A phenylalanine on a helix sits in the middle of this site, with a methionine one turn along and glutamates around the pair. The target is a PemK/MazF family toxin from a type II toxin-antitoxin system of Coprobacillaceae, and the binder is a nanobody of 115 residues. Every structure and binding effect described here is a model's prediction, and none is an experimental result.

Target sequence: MIGKIVKIRTPYYDRLSKTTKFKLRPGLVIGNYGLTDSDYIVLPVSKVSDKRMRHPKYDLEIDPKDFPLSNLKVYSFIRCHKQTPIPKANVSGVISDFKEVYFEKYMEALSLLEEFDTEKISSAL

Starting nanobody: QLQLVESGGGLVQAGGSMRLSCAASRNIAKLLLGWHRQAPGKQRELVAKIYKEDTRYADSVKGRFTISRDNTKNTVYLQMNSLKVEDTAVYYCAAYDFRTRKRYWGQGTQVTVSS

Numbering runs sequentially along each chain and follows no antibody scheme. In the starting design, Y51, D54 and R56 of CDR2 gather around target F103, while F98 of CDR3 lies against target M107, E108 and S111. Binder K49 and R103 form salt bridges with target E104, and binder K52 and R101 pair with target E114 and E108, respectively. Each variant is made from the incumbent, the best design so far, and compared with it.

The predicted effect of F98Y on binding, judged against the starting design, is a large reduction. The phenylalanine rests on target M107, E108 and S111, and the tyrosine variant cannot be placed reliably on the target. Only a hydroxyl is added, so there may be no room or no partner for a polar group at the ring's tip.

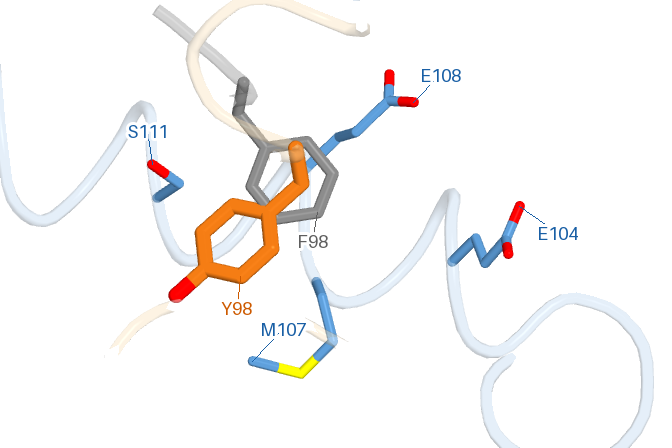
F98Y beside target E104, M107, E108 and S111, with the old side chain in gray, the new one in orange and the target's residues in blue. Dashes in these pictures mark polar contacts in a single prediction; a bond that most other predictions lack is treated as absent in the text.

Modelled affinity following R103Y turns out lower. This CDR3 arginine pairs with target E104, and a neutral tyrosine cannot supply that salt bridge. Lost charge attraction is the likely cost, although the variant gives no dependable structure to confirm it.

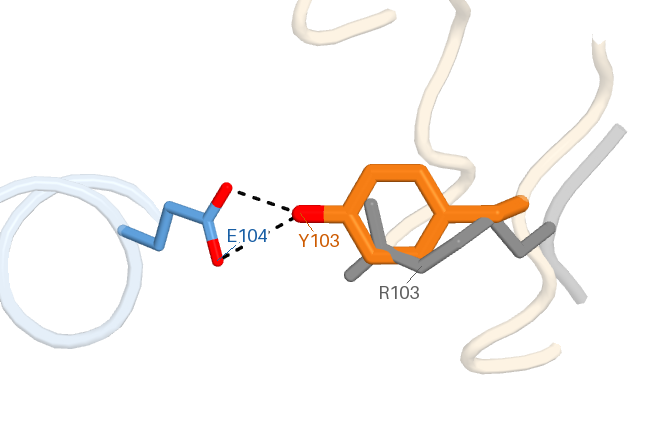
Binder mutation R103Y with target E104.

The D54T variant is expected to leave the nanobody far less able to bind. The aspartate forms a salt bridge with target K99 and lies against target F103 and M107. Threonine gives up the charge and branches close to the backbone, either of which could hurt, but its own contacts remain uncertain.

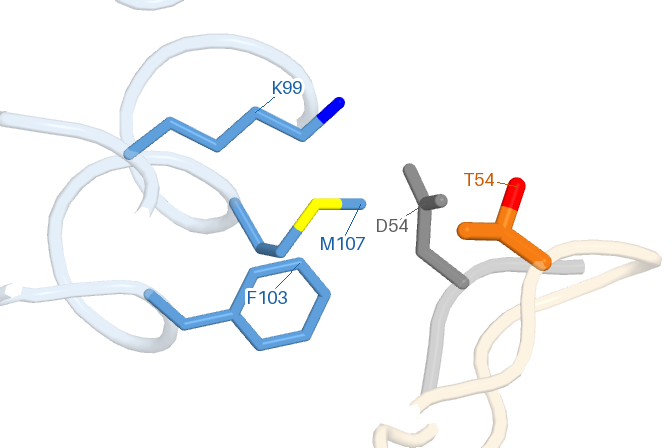
D54T near target K99, F103 and M107.

The model estimates that R99Y sharply diminishes binding. Binder R99, in CDR3, has no consistent contact with the target, and the variant has no trustworthy bound arrangement, so the contacts do not explain the loss. An effect on loop shape or overall charge is possible.

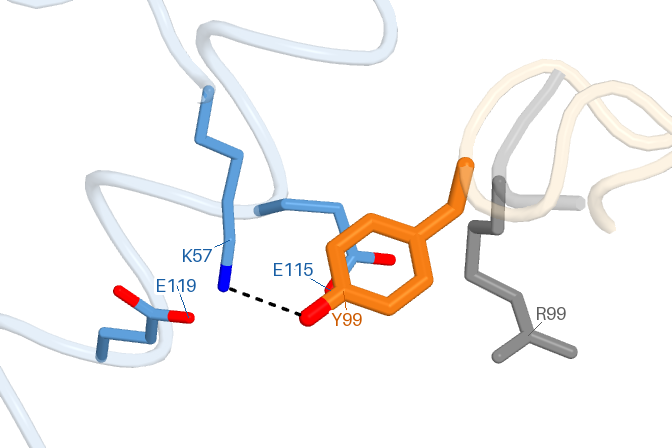
Binder mutation R99Y, shown with target K57, E115 and E119.

The computed change in binding for R56V is a decrease. The arginine has mixed surroundings: it pairs with target E100 and leans on target F103, but sits near the like charge of target K99. Valine would remove that repulsion, yet may be too short to keep the useful contacts. Its placement is unresolved.

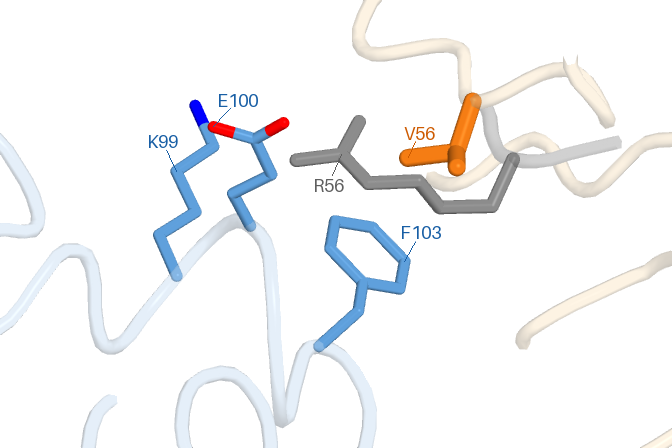
R56V alongside target K99, E100 and F103.

Variant F98N is predicted to be strongly affinity-lowering. A small polar amide replaces the ring that covers target M107 and its helical neighbours, and no convincing complex emerges. Asparagine probably offers too little nonpolar surface for the methionine.

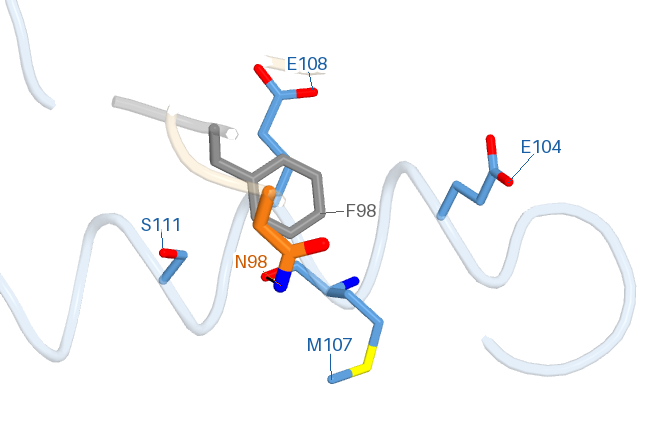
F98N with target E104, M107, E108 and S111.

Against the incumbent, the modelled effect of Y51I is a steep reduction in binding. The tyrosine contacts target F103 and M107, the hydrophobic centre of the site. Isoleucine is hydrophobic too, which suggests that shape or reach matters here, though the model cannot say where the new side chain would sit.

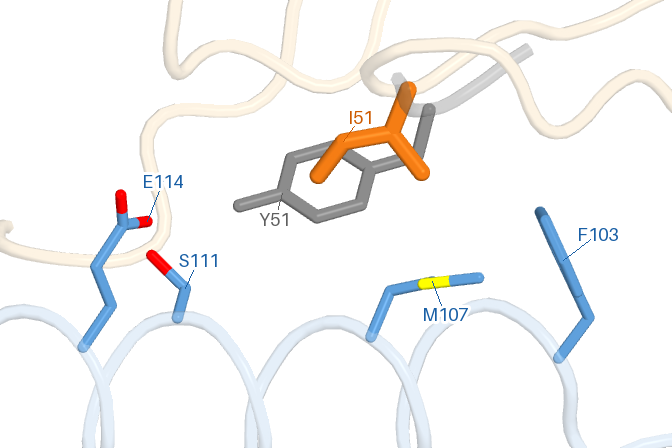
Y51I near target F103, M107, S111 and E114.

Predicted affinity after F98T is lower, though the drop is smaller than with tyrosine or asparagine. The bound geometry is uncertain, but threonine is presumably too short to span target M107, E108 and S111 as the phenyl ring does.

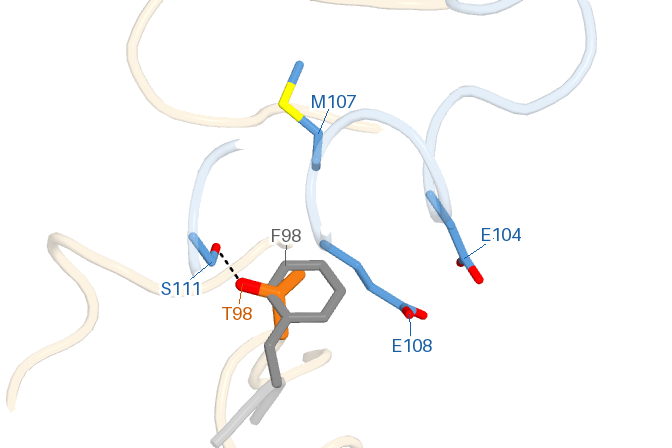
F98T and target residues E104, M107, E108 and S111.

D54I is expected to make the nanobody less able to bind. Isoleucine might seem suited to target F103 and M107, but it forfeits the salt bridge to target K99 and yields no well-defined complex. It shares threonine's branching, which may fit poorly here. Size alone cannot be the reason, since the smaller threonine fares worse.

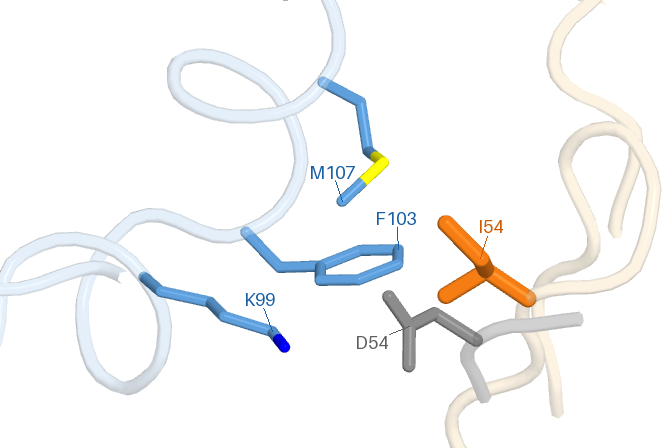
D54I beside target K99, F103 and M107.

By the model's estimate, F98Q greatly weakens binding. Glutamine reaches further than asparagine, but this variant also lacks a reliable placement. A flexible polar chain appears to be a poor substitute for a flat hydrophobic face against target M107.

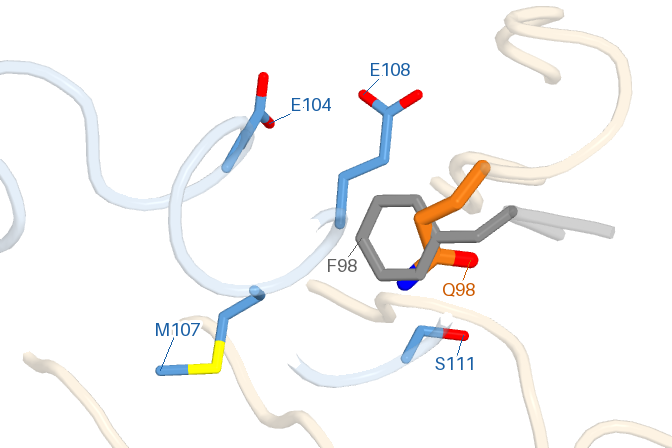
F98Q shown with target E104, M107, E108 and S111.

For Y51F, the predicted change in binding is a decrease. The mutation keeps the ring of the residue that meets target F103 and M107 and removes its hydroxyl. The loss is milder than with isoleucine, suggesting that ring and hydroxyl both contribute. The tyrosine shows no hydrogen bond to the target and the variant's contacts are unresolved, so the hydroxyl's role is unexplained.

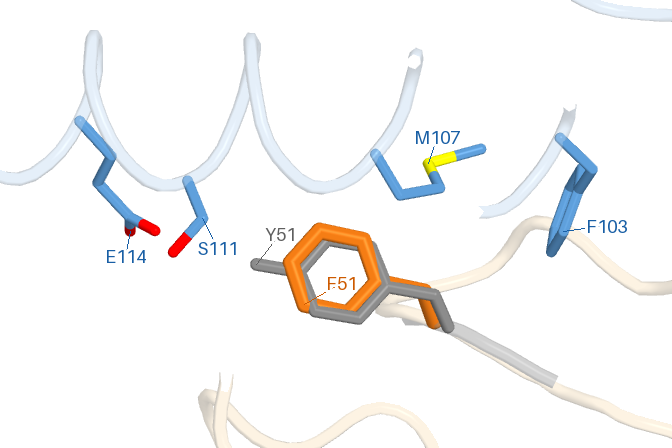
Y51F alongside target F103, M107, S111 and E114.

Variant R56H is modelled as affinity-enhancing and becomes the incumbent. Histidine lies against target E100 and F103, giving up the arginine's salt bridge but also its closeness to target K99. Elsewhere, binder K62 in the framework now pairs with target E100, and binder F98 gains contact with target E104. A compact, mostly neutral ring plausibly relieves the repulsion while keeping packing that valine could not provide.

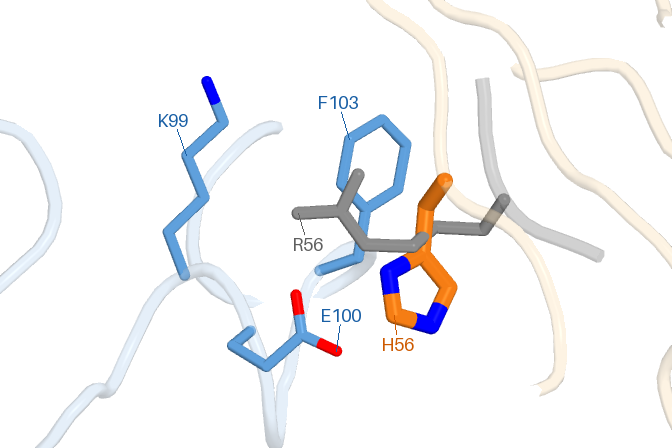
R56H with target K99, E100 and F103.

The computed effect of T55L, judged against the new incumbent carrying R56H, is a reduction in binding. Threonine and leucine at this CDR2 position both only graze target F103, so the larger side chain gains no real packing. The contacts do not show why it does worse.

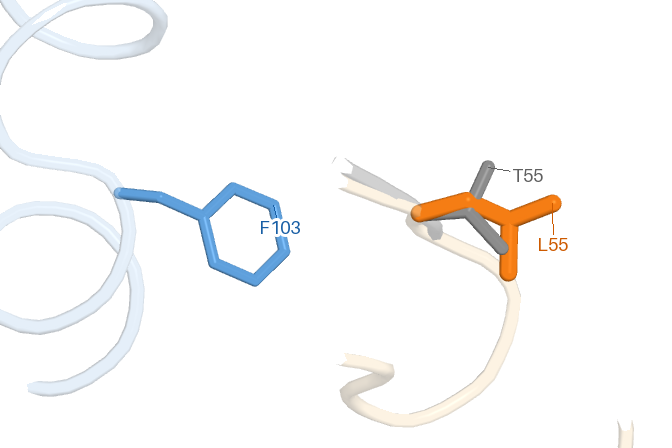
T55L next to target F103.

Affinity following L32V comes out lower in the model. Valine at this CDR1 position still touches target F103 and E104, as leucine does. However, binder K62 loses its salt bridge to target E100, binder F98 loses contact with target E104, and binder R101 comes near the like charge of target K105. The shorter side chain may let the nanobody settle at a less favorable angle.

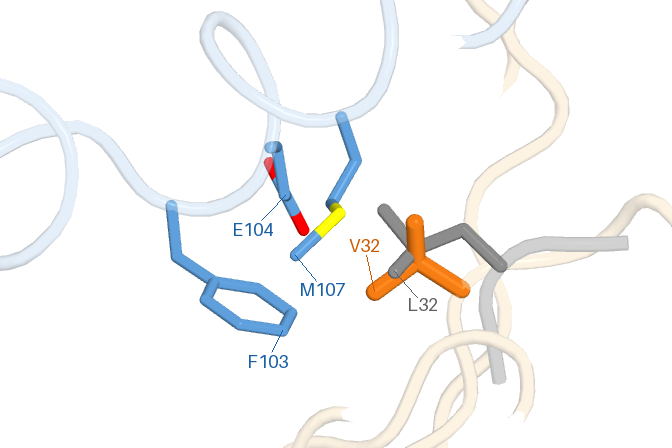
L32V near target F103, E104 and M107.

The D54A variant is predicted to leave the nanobody better able to bind, and it is carried forward together with R56H. Alanine keeps the contacts with target F103 and M107 and loses the salt bridge to target K99. That bridge is apparently dispensable, at least alongside H56. A methyl group may suit this nonpolar surface by avoiding both the cost of burying a charge and the branching of threonine or isoleucine.

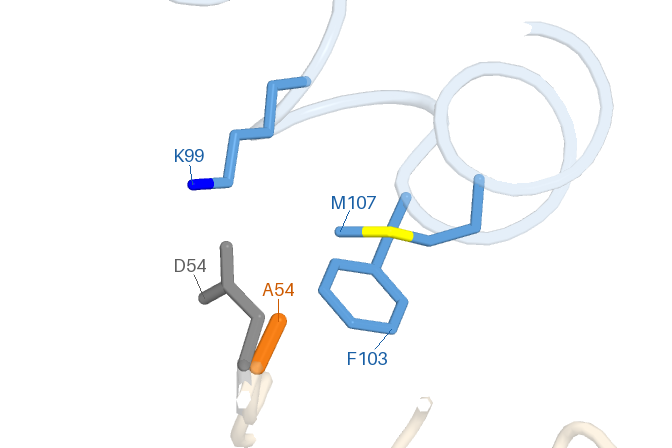
D54A shown with target K99, F103 and M107.

The model estimates that Y51M diminishes binding. In the incumbent, the tyrosine rests on target M107, and methionine preserves that contact. Binder H56 gains a hydrogen bond to the backbone of target E100, while binder F98 loses touch with target S111. A flexible chain may support the neighbouring packing less well than the rigid ring, and the new bond does not appear to compensate.

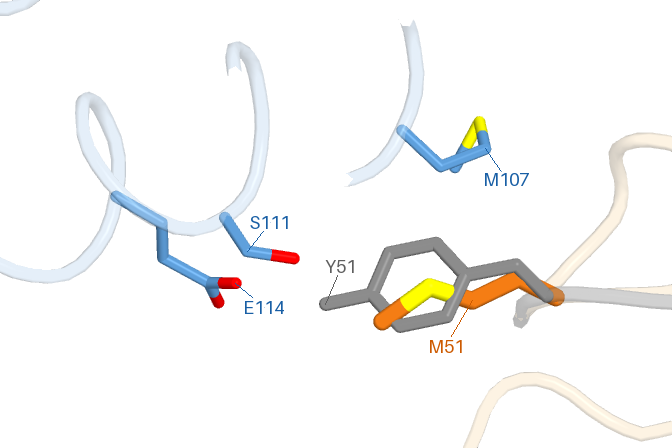
Y51M beside target M107, S111 and E114.

The modelled change in binding for Y51L is a large decrease, and the complex is too uncertain to show whether contact with target M107 survives. Leucine resembles isoleucine in its outcome, which suggests that branched aliphatic chains are especially poor replacements for this flat ring.

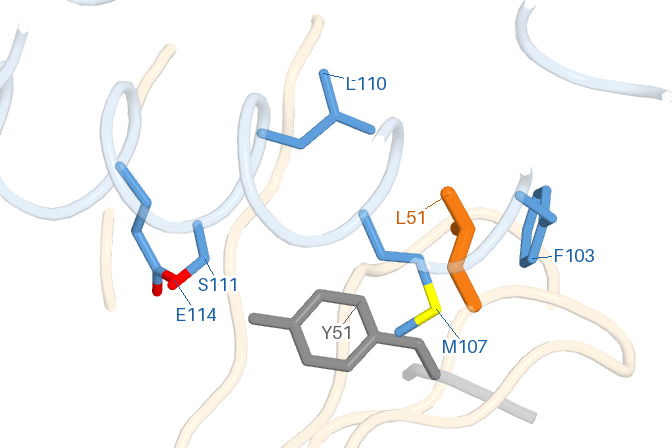
Y51L with target F103, M107, L110, S111 and E114.

Variant A54R is predicted to be severely affinity-lowering. Alanine fits against target F103 and M107, whereas the arginine variant has no credible bound structure. A long cationic chain would probably crowd that surface and could be repelled by target K99.

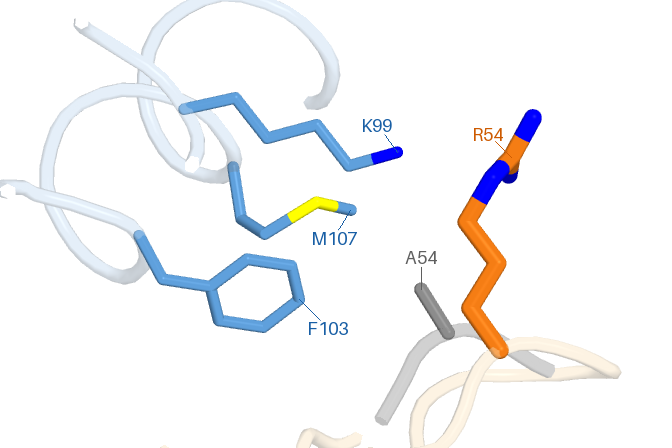
A54R alongside target K99, F103 and M107.

The best design of the series carries R56H and D54A. Its predicted binding is far better than that of the starting nanobody, although confidence in the modelled interface is only moderate.

Final nanobody: QLQLVESGGGLVQAGGSMRLSCAASRNIAKLLLGWHRQAPGKQRELVAKIYKEATHYADSVKGRFTISRDNTKNTVYLQMNSLKVEDTAVYYCAAYDFRTRKRYWGQGTQVTVSS

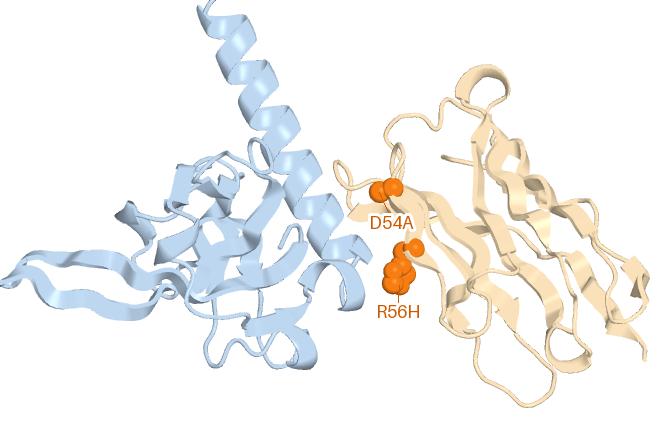
The whole final complex, with the target in pale blue, the binder in pale orange and the side chains that differ from the start as orange spheres.

The predictions favor a binder that covers target F103 and M107 with closely fitting side chains. Among the residues tried, that means phenylalanine at binder position 98, tyrosine at 51, leucine at 32, a small alanine at 54 and a compact histidine ring at 56. Around this centre they favor positive charges facing the target's glutamates: binder K49 and R103 toward E104, K52 toward E114 and K62 toward E100. Of these, only R103 is tested by mutation. Binder Y96 also rests on target E104, and binder D59 sits near the like charge of target E100, a possible liability that remains untested.

The predictions argue against polar replacements at binder position 98, even tyrosine, and against removing the ring or hydroxyl at 51. They also disfavor branched or long cationic side chains at 54, valine at 32 or 56, leucine at 55, and tyrosine in place of binder R99 or R103. Near target F103, close packing without awkwardly placed charge appears to count for more than either added hydrophobic bulk or keeping every salt bridge.